# Editing a nanobody against a Bagridae endonuclease/exonuclease/phosphatase domain-containing protein

A phenylalanine on a β-strand of the target, set among valines and basic side chains, marked the site addressed by this nanobody (VHH). The target was an endonuclease/exonuclease/phosphatase domain-containing protein from Bagridae, possibly a single domain of it. All structures and effects described here were computed predictions, and none was tested by experiment.

Target sequence: MTQFHGAGGSWATVGRRSRRGRRVHRQREKRKGKSVGLRIGTLNVGTMTGKGRELADMMERRKVDILCVQETRWKGSKARSIGAGFKLFYYAVDSKRNGVGVVLKEEFVRNVLEVKRVSDRVMSLKLEFEGVMNVVSGYAPQVGCELEEKERFWSELDEVMESIPTGERW

Starting binder sequence: QVQLVESGGGLVQPRGSLRLSCAASGFISSIYFISWYRQAPGKEREMVSTIFIEDGDTNYSDSVKGRFTISRDNAKNTVYLHMNSLKPEDTAVYYCNAITSYGSPWGQGTQVTVSS

Structure prediction before any mutation:
């Protein structure tokens, strides 16, 4: 397994206050004398407009298998290609702010069991990799945001986390 | 939410052709992609083909590449699996599955039998 670390040092799901953060979740692989796993990261992209190819190239170069992204600013709730055999699953209410997503290698699409859209700040994918794994992408409100918005985000995140059965990874 | 109904299965001779349909209804705007799976007796269910709704991109398992084609009719909210050059090994129950924002429903399945 290879780790990928960035600003913030956390999964894009919880506690992020910056526009960027990277956290690696190790998925244990069982092989004699060898460790094999997924490389999972997070990145606040600021906007996906004009950045699909750049992001795909970075993932390919750094051998990132799954990337949680924040601040996509692409309206809609869809999945689309961003180049180099990578698929972006995303949600945003409008094109001007927020938006969350998860980028996967196309070969992992067969591992997707569920896509849960909660808000333009919280999204999750349920994946099958020798057991069920939940990848949650979150974009926490900045310190200056209104209390109601901050409380809404934490409530949305709590809802997602509570929906994950105890026996599944996250 | 989303409901899926498969149709078009049946008995076909080797090297024959068949078209399966997966009709989607309900909250179809929530669908990210639709996949065909198949399951032969005593075997695990396996992915056959996938189509992404937004960009129309498609994916195929190695066992069916060049023989099967997945397509979509937007007006009818229906995904097709065009199966050509059928082999006895293609005998299975074929299922469609949708990955959506609110769940991942399966159709009831349709039997395809390729007799030699």
């Amino acid at each position: 397994m290879t780790q990928f670390h960035g600003a913030g040092g956390s999964w894009a799901t919880v506690g992020r206050r910056s526009r960027r953060g990277r956290r690696v979740h190790r998925q244990r692989e069982k092989r004699k004398g060898k460790s094999v796993g997924l490389r999972i990261g997070t990145l606040n992209v600021g906007t996906m407009t004009g950045k699909g190819r750049e992001l795909a190239d970075m993932m390919e170069r750094r051998k990132v298998d799954i990337l949680c992204v924040q601040e996509t600013r692409w309206k809609g709730s869809k999945a689309r290609s961003i180049g180099a055999g990578f698929k972006l699953f995303y949600y945003a209410v409008d094109s001007k702010r927020n938006g969350v997503g998860v980028v996967l290698k196309e070969e992992f699409v067969r591992n997707v069991l569920e896509v849960k859209r909660v808000s333009d700040r919280v999204m999750s994918l349920k994946l099958e990799f020798e057991g069920v794994m939940n990848v949650v992408s979150g974009y926490a409100p900045q310190v200056g945001c209104e209390l109601e918005e901050k409380e809404r985000f934490w409530s949305e995140l709590d809802e997602v986390m509570e929906s994950i059965p105890t026996g599944e990874r996250w | 939410q989303v409901q899926l109904v498969e149709s078009g299965g049946g008995l076909v001779q080797p090297r024959g052709s068949l078209r399966l349909s997966c009709a989607a209804s309900g909250f179809i705007s929530s669908i990210y992609f639709i996949s065909w799976y198949r399951q032969a007796p005593g075997k695990e269910r396996e992915m056959v083909s996938t189509i992404f709704i937004e960009d129309g991109d498609t994916n195929y398992s190695d066992s069916v590449k060049g023989r099967f084609t997945i397509s979509r009719d937007n007006a009818k909210n229906t995904v097709y699996l065009h199966m050509n050059s059928l082999k006895p090994e293609d005998t299975a129950v074929y299922y469609c599955n949708a990955i959506t924002s609110y769940g991942s429903p399966w159709g009831q399945g349709t039997q395809v039998t390729v007799s030699s």

Residues were numbered sequentially along each chain, without an antibody numbering scheme. In the starting complex, binder Y32 and F33 of CDR1 lay against that phenylalanine, target F89. CDR2 covered the target strand from K78 to S81 and reached K87 and the helical V109, while CDR3 met target L113, V115, R117 and S77. Each trial was built on, and compared with, the best design up to that point, called the working design.

1. With F52I in place, predicted binding was much weaker than for the working design. F52, in binder CDR2, had rested against target A79, K87 and V109, and with isoleucine the binder could not be placed reliably. Isoleucine is also hydrophobic but is smaller and β-branched, which suggested that this surface needed the reach and flat face of a ring. The edit was discarded.

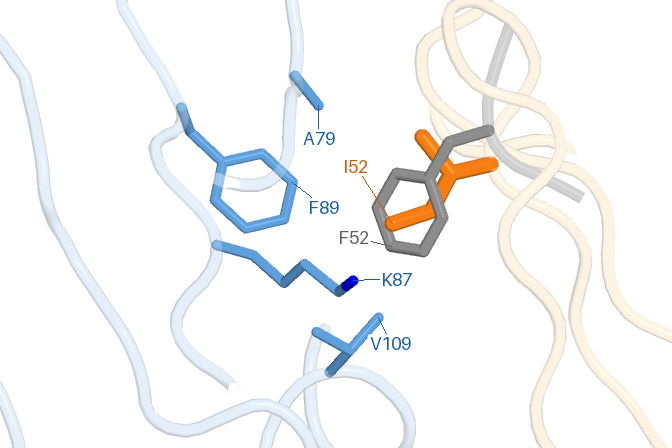
F52I beside target A79, K87, F89 and V109, with the old side chain in gray, the new one in orange and target residues in blue. Throughout, dashed lines are the polar contacts of just the one model drawn; a bond that most other predictions lack is treated as absent in the text.

2. In the presence of Y32F, F52I and Y102A, modelled binding appeared greatly diminished. The edits removed the hydroxyl of binder Y32 (CDR1) and the ring of Y102 (CDR3), residues that had hydrogen-bonded to target S77 and R117, respectively. No dependable complex emerged. Because F52I had been very damaging alone, the tyrosine edits could not be judged, and the starting design was retained.

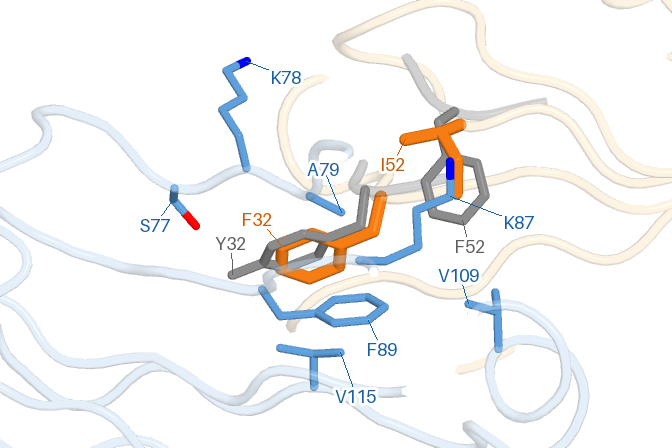
Y32F and F52I among target S77, K78, A79, K87, F89, V109 and V115.

3. Given D57W, the variant was expected to surpass the working design in binding the target. D57, in binder CDR2, had formed a hydrogen bond with target S81 and a salt bridge with K87. Tryptophan gave up both and lay against target K87, E106 and V109, while binder F52 gained contact with target R80. The broad indole probably buried enough surface between strand and helix to outweigh the lost polar bonds. D57W was carried forward.

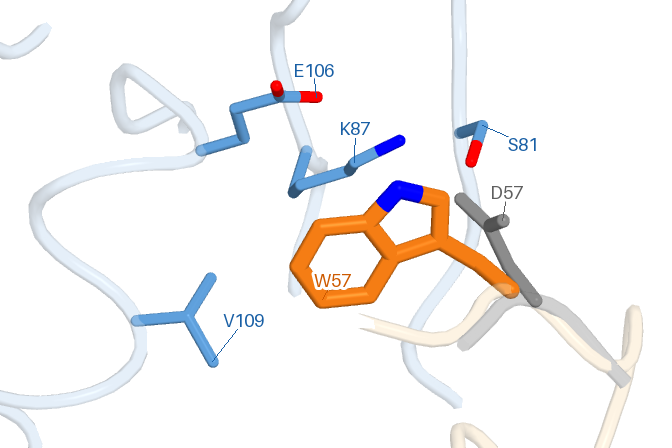
D57W with target S81, K87, E106 and V109.

4. When F52V, E54Q and I99F were applied, computed binding went down sharply. Binder F52 had contacted target A79, R80, K87 and V109, and binder E54 had formed a salt bridge with target R80. In CDR3, I99 had sat against target V112, L113 and V115. The variant had no trustworthy placement and was dropped. Losing the ring at position 52 was a plausible cause, as in trial 1, but the lost charge and added bulk could also have contributed.

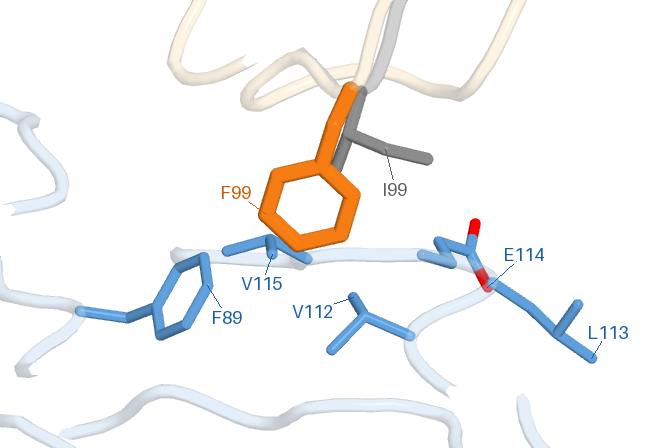
I99F near target F89 and V112 to V115, with the variant laid onto the earlier design's pose.

5. With Y32D in place, predicted binding was stronger than for the working design. The binder's tyrosine had hydrogen-bonded to target S77 and spread over K78, A79, F89, V115 and M123. Aspartate still touched target K78, A79 and F89, and added a hydrogen bond to the A79 backbone and a salt bridge with R117. The backbone of binder S29 gained a hydrogen bond to target K78, while binder Y102 lost its bond to target R117. A compact acid seemed to suit this basic neighbourhood, and Y32D joined D57W in the working design.

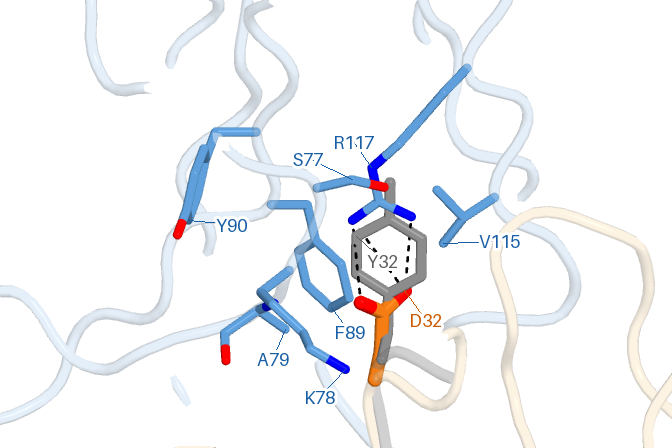
Y32D among target S77, K78, A79, F89, Y90, V115 and R117.

6. In the presence of I99Q, modelled binding appeared diminished. Binder I99 had contacted target L113 and V115, whereas glutamine met V112 and V115. Binder D32 also lost contact with target K78, as did binder F33 with target V112. A polar amide was probably a poorer partner for this aliphatic stretch of strand, and isoleucine was kept.

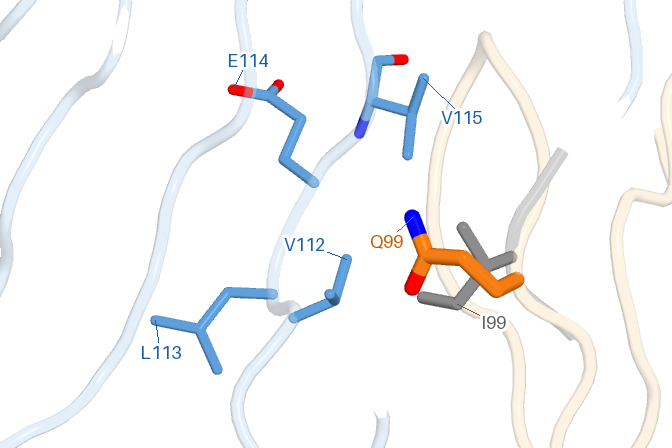
I99Q against target V112, L113, E114 and V115.

7. Given D32F, F52L and I99V, the variant was expected to fall short of the working design in binding. Binder F32 covered much of the former tyrosine's footprint but lacked the salt bridge to target R117 and the bond to the A79 backbone. Binder L52 no longer reached target V109, and binder V99 touched target E114 in place of L113 and V115. Any of these losses could have mattered, and none of the edits was adopted.

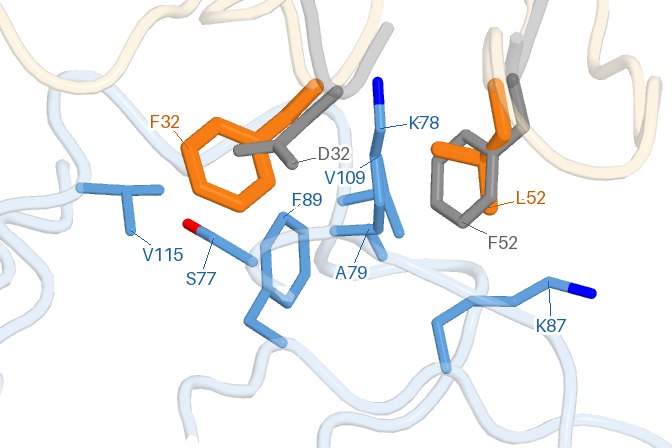
D32F and F52L with target S77, K78, A79, K87, F89, V109 and V115.

8. When S29D was applied, computed binding stayed essentially flat. This CDR1 residue bonded to target K78 through its backbone both before and after, which may explain why the side chain mattered little. The new carboxylate formed no salt bridge, and the one between binder E54 and target R80 was lost. The working design was unchanged.

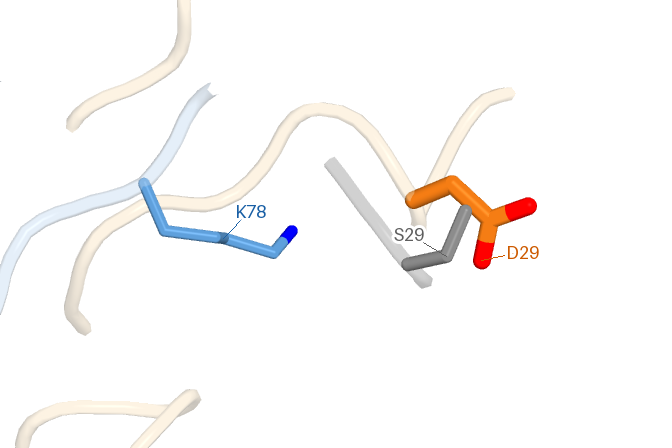
S29D next to target K78.

9. With W57N in place, predicted binding was far weaker than for the working design. Binder W57 had covered target K87, E106 and V109 and hydrogen-bonded to E106; asparagine offered only a hydrogen bond to K87. Binder N59 picked up a bond to target E106, while binder F52 lost target R80. As in trial 3, polar bonds seemed a poor substitute for the surface buried by the indole, and tryptophan stayed.

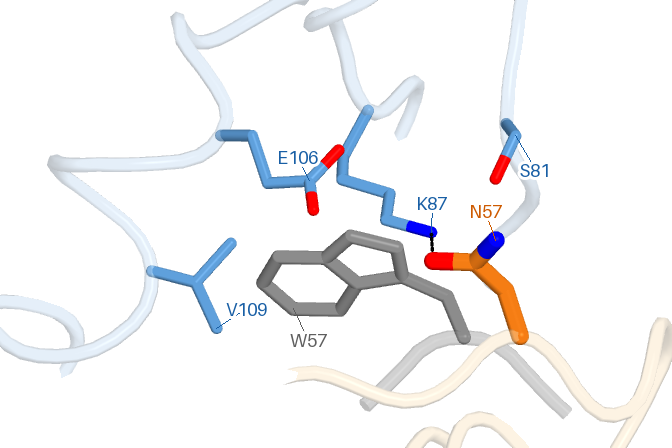
W57N with target S81, K87, E106 and V109.

10. In the presence of S101G, modelled binding appeared largely unaffected. S101, in binder CDR3, had hydrogen-bonded to target R117, whereas glycine only grazed V115, K116 and R117. The bond seemed to add little, perhaps because binder D32 already engaged that arginine. The edit was not carried forward.

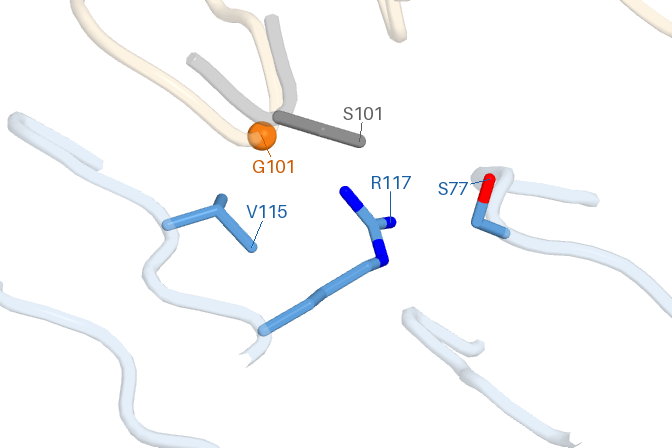
S101G near target S77, V115 and R117.

11. Given S104D, the variant was expected to fall far short of the working design in binding. S104, in binder CDR3, had hydrogen-bonded to the backbone of target L113, which aspartate scarcely reached. The lost bond need not have been the cause: a carboxylate is costly to desolvate and may have been repelled by nearby target E114. Serine was retained.

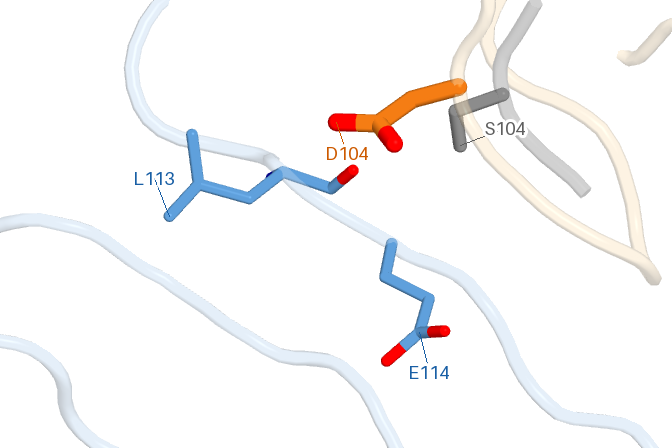
S104D beside target L113 and E114.

12. When N59F was applied, computed binding remained about level. N59, in binder CDR2, had only brushed target R110, and phenylalanine found no lasting contact. Elsewhere, binder D32 lost contact with target K78. An added ring apparently offered nothing without a surface to lie against, and the edit was set aside.

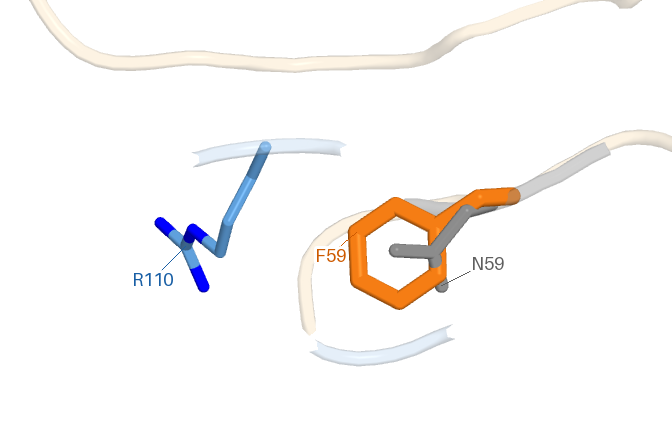
N59F with target R110.

13. With S104T in place, predicted binding was about the same as for the working design. Threonine lost the backbone hydrogen bond and only skimmed target L113 and E114. Binder D32, F33 and I99 also lost contact with target K78, V112 and V115, respectively. Since the bond proved dispensable here, the penalty in trial 11 more likely came from the charge. The working design kept serine.

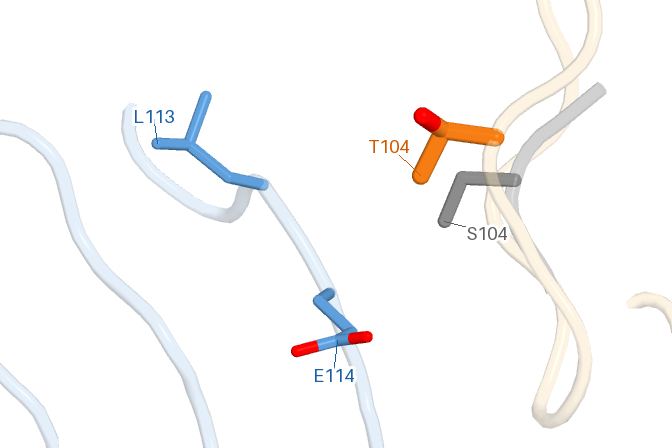
S104T beside target L113 and E114.

14. In the presence of S29D, W57D and S101E, modelled binding appeared diminished. Binder D29 kept the backbone bond to target K78, while binder E101 lost the bond to target R117. Aspartate at position 57 restored the salt bridge with target K87 but left E106 and V109 uncovered, and binder D32 lost its bond to the target A79 backbone. Trials 3 and 9 pointed to the missing tryptophan, although its effect was not separated from that of S101E. The variant was discarded.

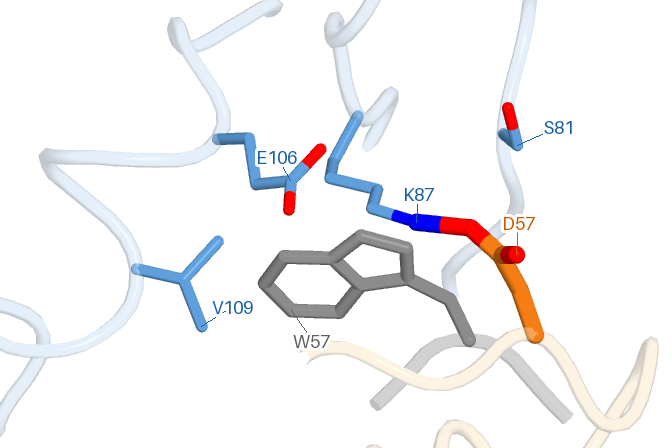
W57D among target S81, K87, E106 and V109.

15. Given F33R, the variant was expected to bind far less well than the working design. F33, in binder CDR1, had occupied a hydrophobic patch formed by target F89, V109 and V112; arginine made only a hydrogen bond to the V112 backbone. Binder D55 gained a salt bridge with target K87, but binder D32 lost its bond to target A79. A charged group probably sat poorly on this nonpolar patch, and the edit was dropped.

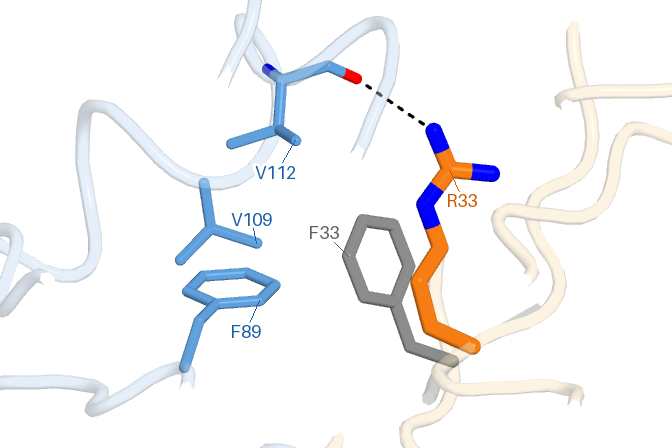
F33R facing target F89, V109 and V112.

16. When S29D, F33Y and I99M were applied, computed binding went up. Binder D29 preserved the backbone bond to target K78, and binder Y33 kept a ring on target F89 and V109, though no longer on V112. Binder M99 reached target V112 as well as L113 and V115. Binder M47 lost contact with target R110, and binder S104 lost its bond to target L113. Flexible methionine may have followed the strand better, but no single edit could be credited, and S29D alone had been neutral. All three were carried forward.

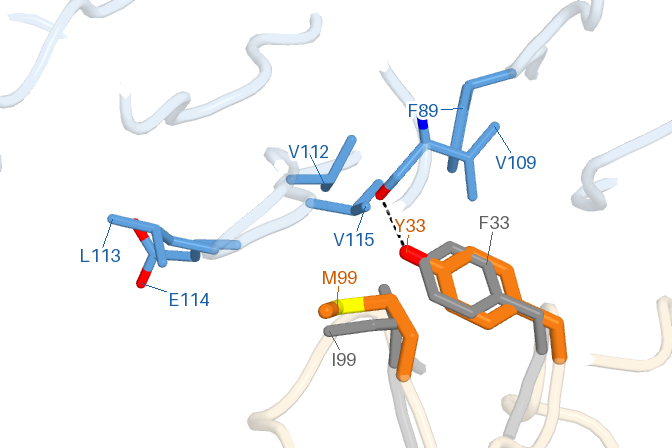
I99M and F33Y with target F89, V109 and V112 to V115.

17. With D55N in place, predicted binding was much weaker than for the working design. D55, in binder CDR2, had lain against target R80 and hydrogen-bonded to both the backbone and side chain of S81. The variant could not be positioned with confidence. Asparagine is nearly the same size, so the loss probably reflected the missing charge beside target R80 or the exchange of an acceptor oxygen for a donor group. Aspartate was retained.

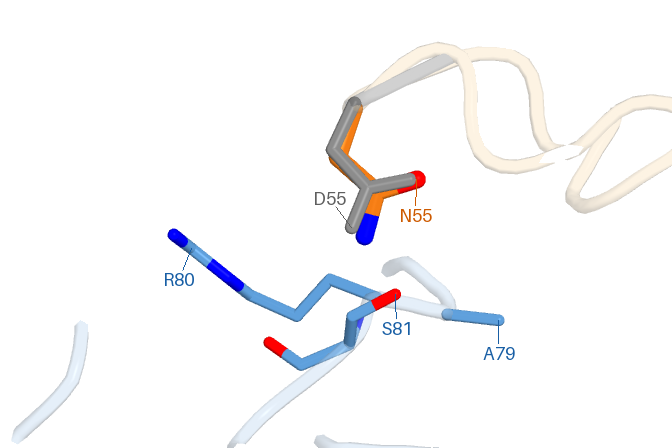
D55N near target A79, R80 and S81, with the variant laid onto the earlier design's pose.

The best design overall came from trial 16 and carried S29D, Y32D, F33Y, D57W and I99M. It was predicted to bind far better than the starting design, and its interface was modelled with confidence.

Final binder sequence: QVQLVESGGGLVQPRGSLRLSCAASGFIDSIDYISWYRQAPGKEREMVSTIFIEDGWTNYSDSVKGRFTISRDNAKNTVYLHMNSLKPEDTAVYYCNAMTSYGSPWGQGTQVTVSS

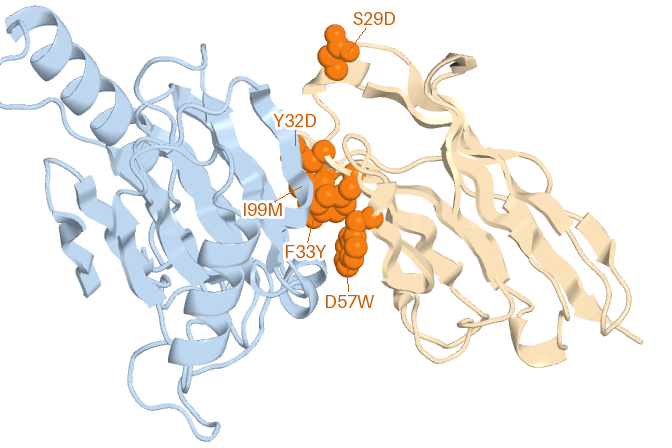
The whole final complex, with the target in pale blue, the binder in pale orange and side chains that differ from the start as orange spheres.

Overall, the predictions favored acids at the basic parts of the site and large hydrophobic side chains over its nonpolar parts. Aspartate suited binder position 32, facing target R117 and the A79 backbone, and position 55, facing target R80 and S81. Phenylalanine at binder position 52 and tryptophan at 57 spanned target K87 and the neighbouring helix. An aromatic ring at binder position 33 covered target F89 and V109, and methionine or isoleucine at 99 lined the target strand around L113 and V115.

The predictions disfavored aliphatic replacements for binder F52, small polar residues at 57, asparagine at 55, arginine at 33, glutamine at 99 and aspartate at 104. The single edits tried at binder positions 29, 59 and 101 made little difference, and the hydrogen bonds from the CDR3 serines appeared expendable.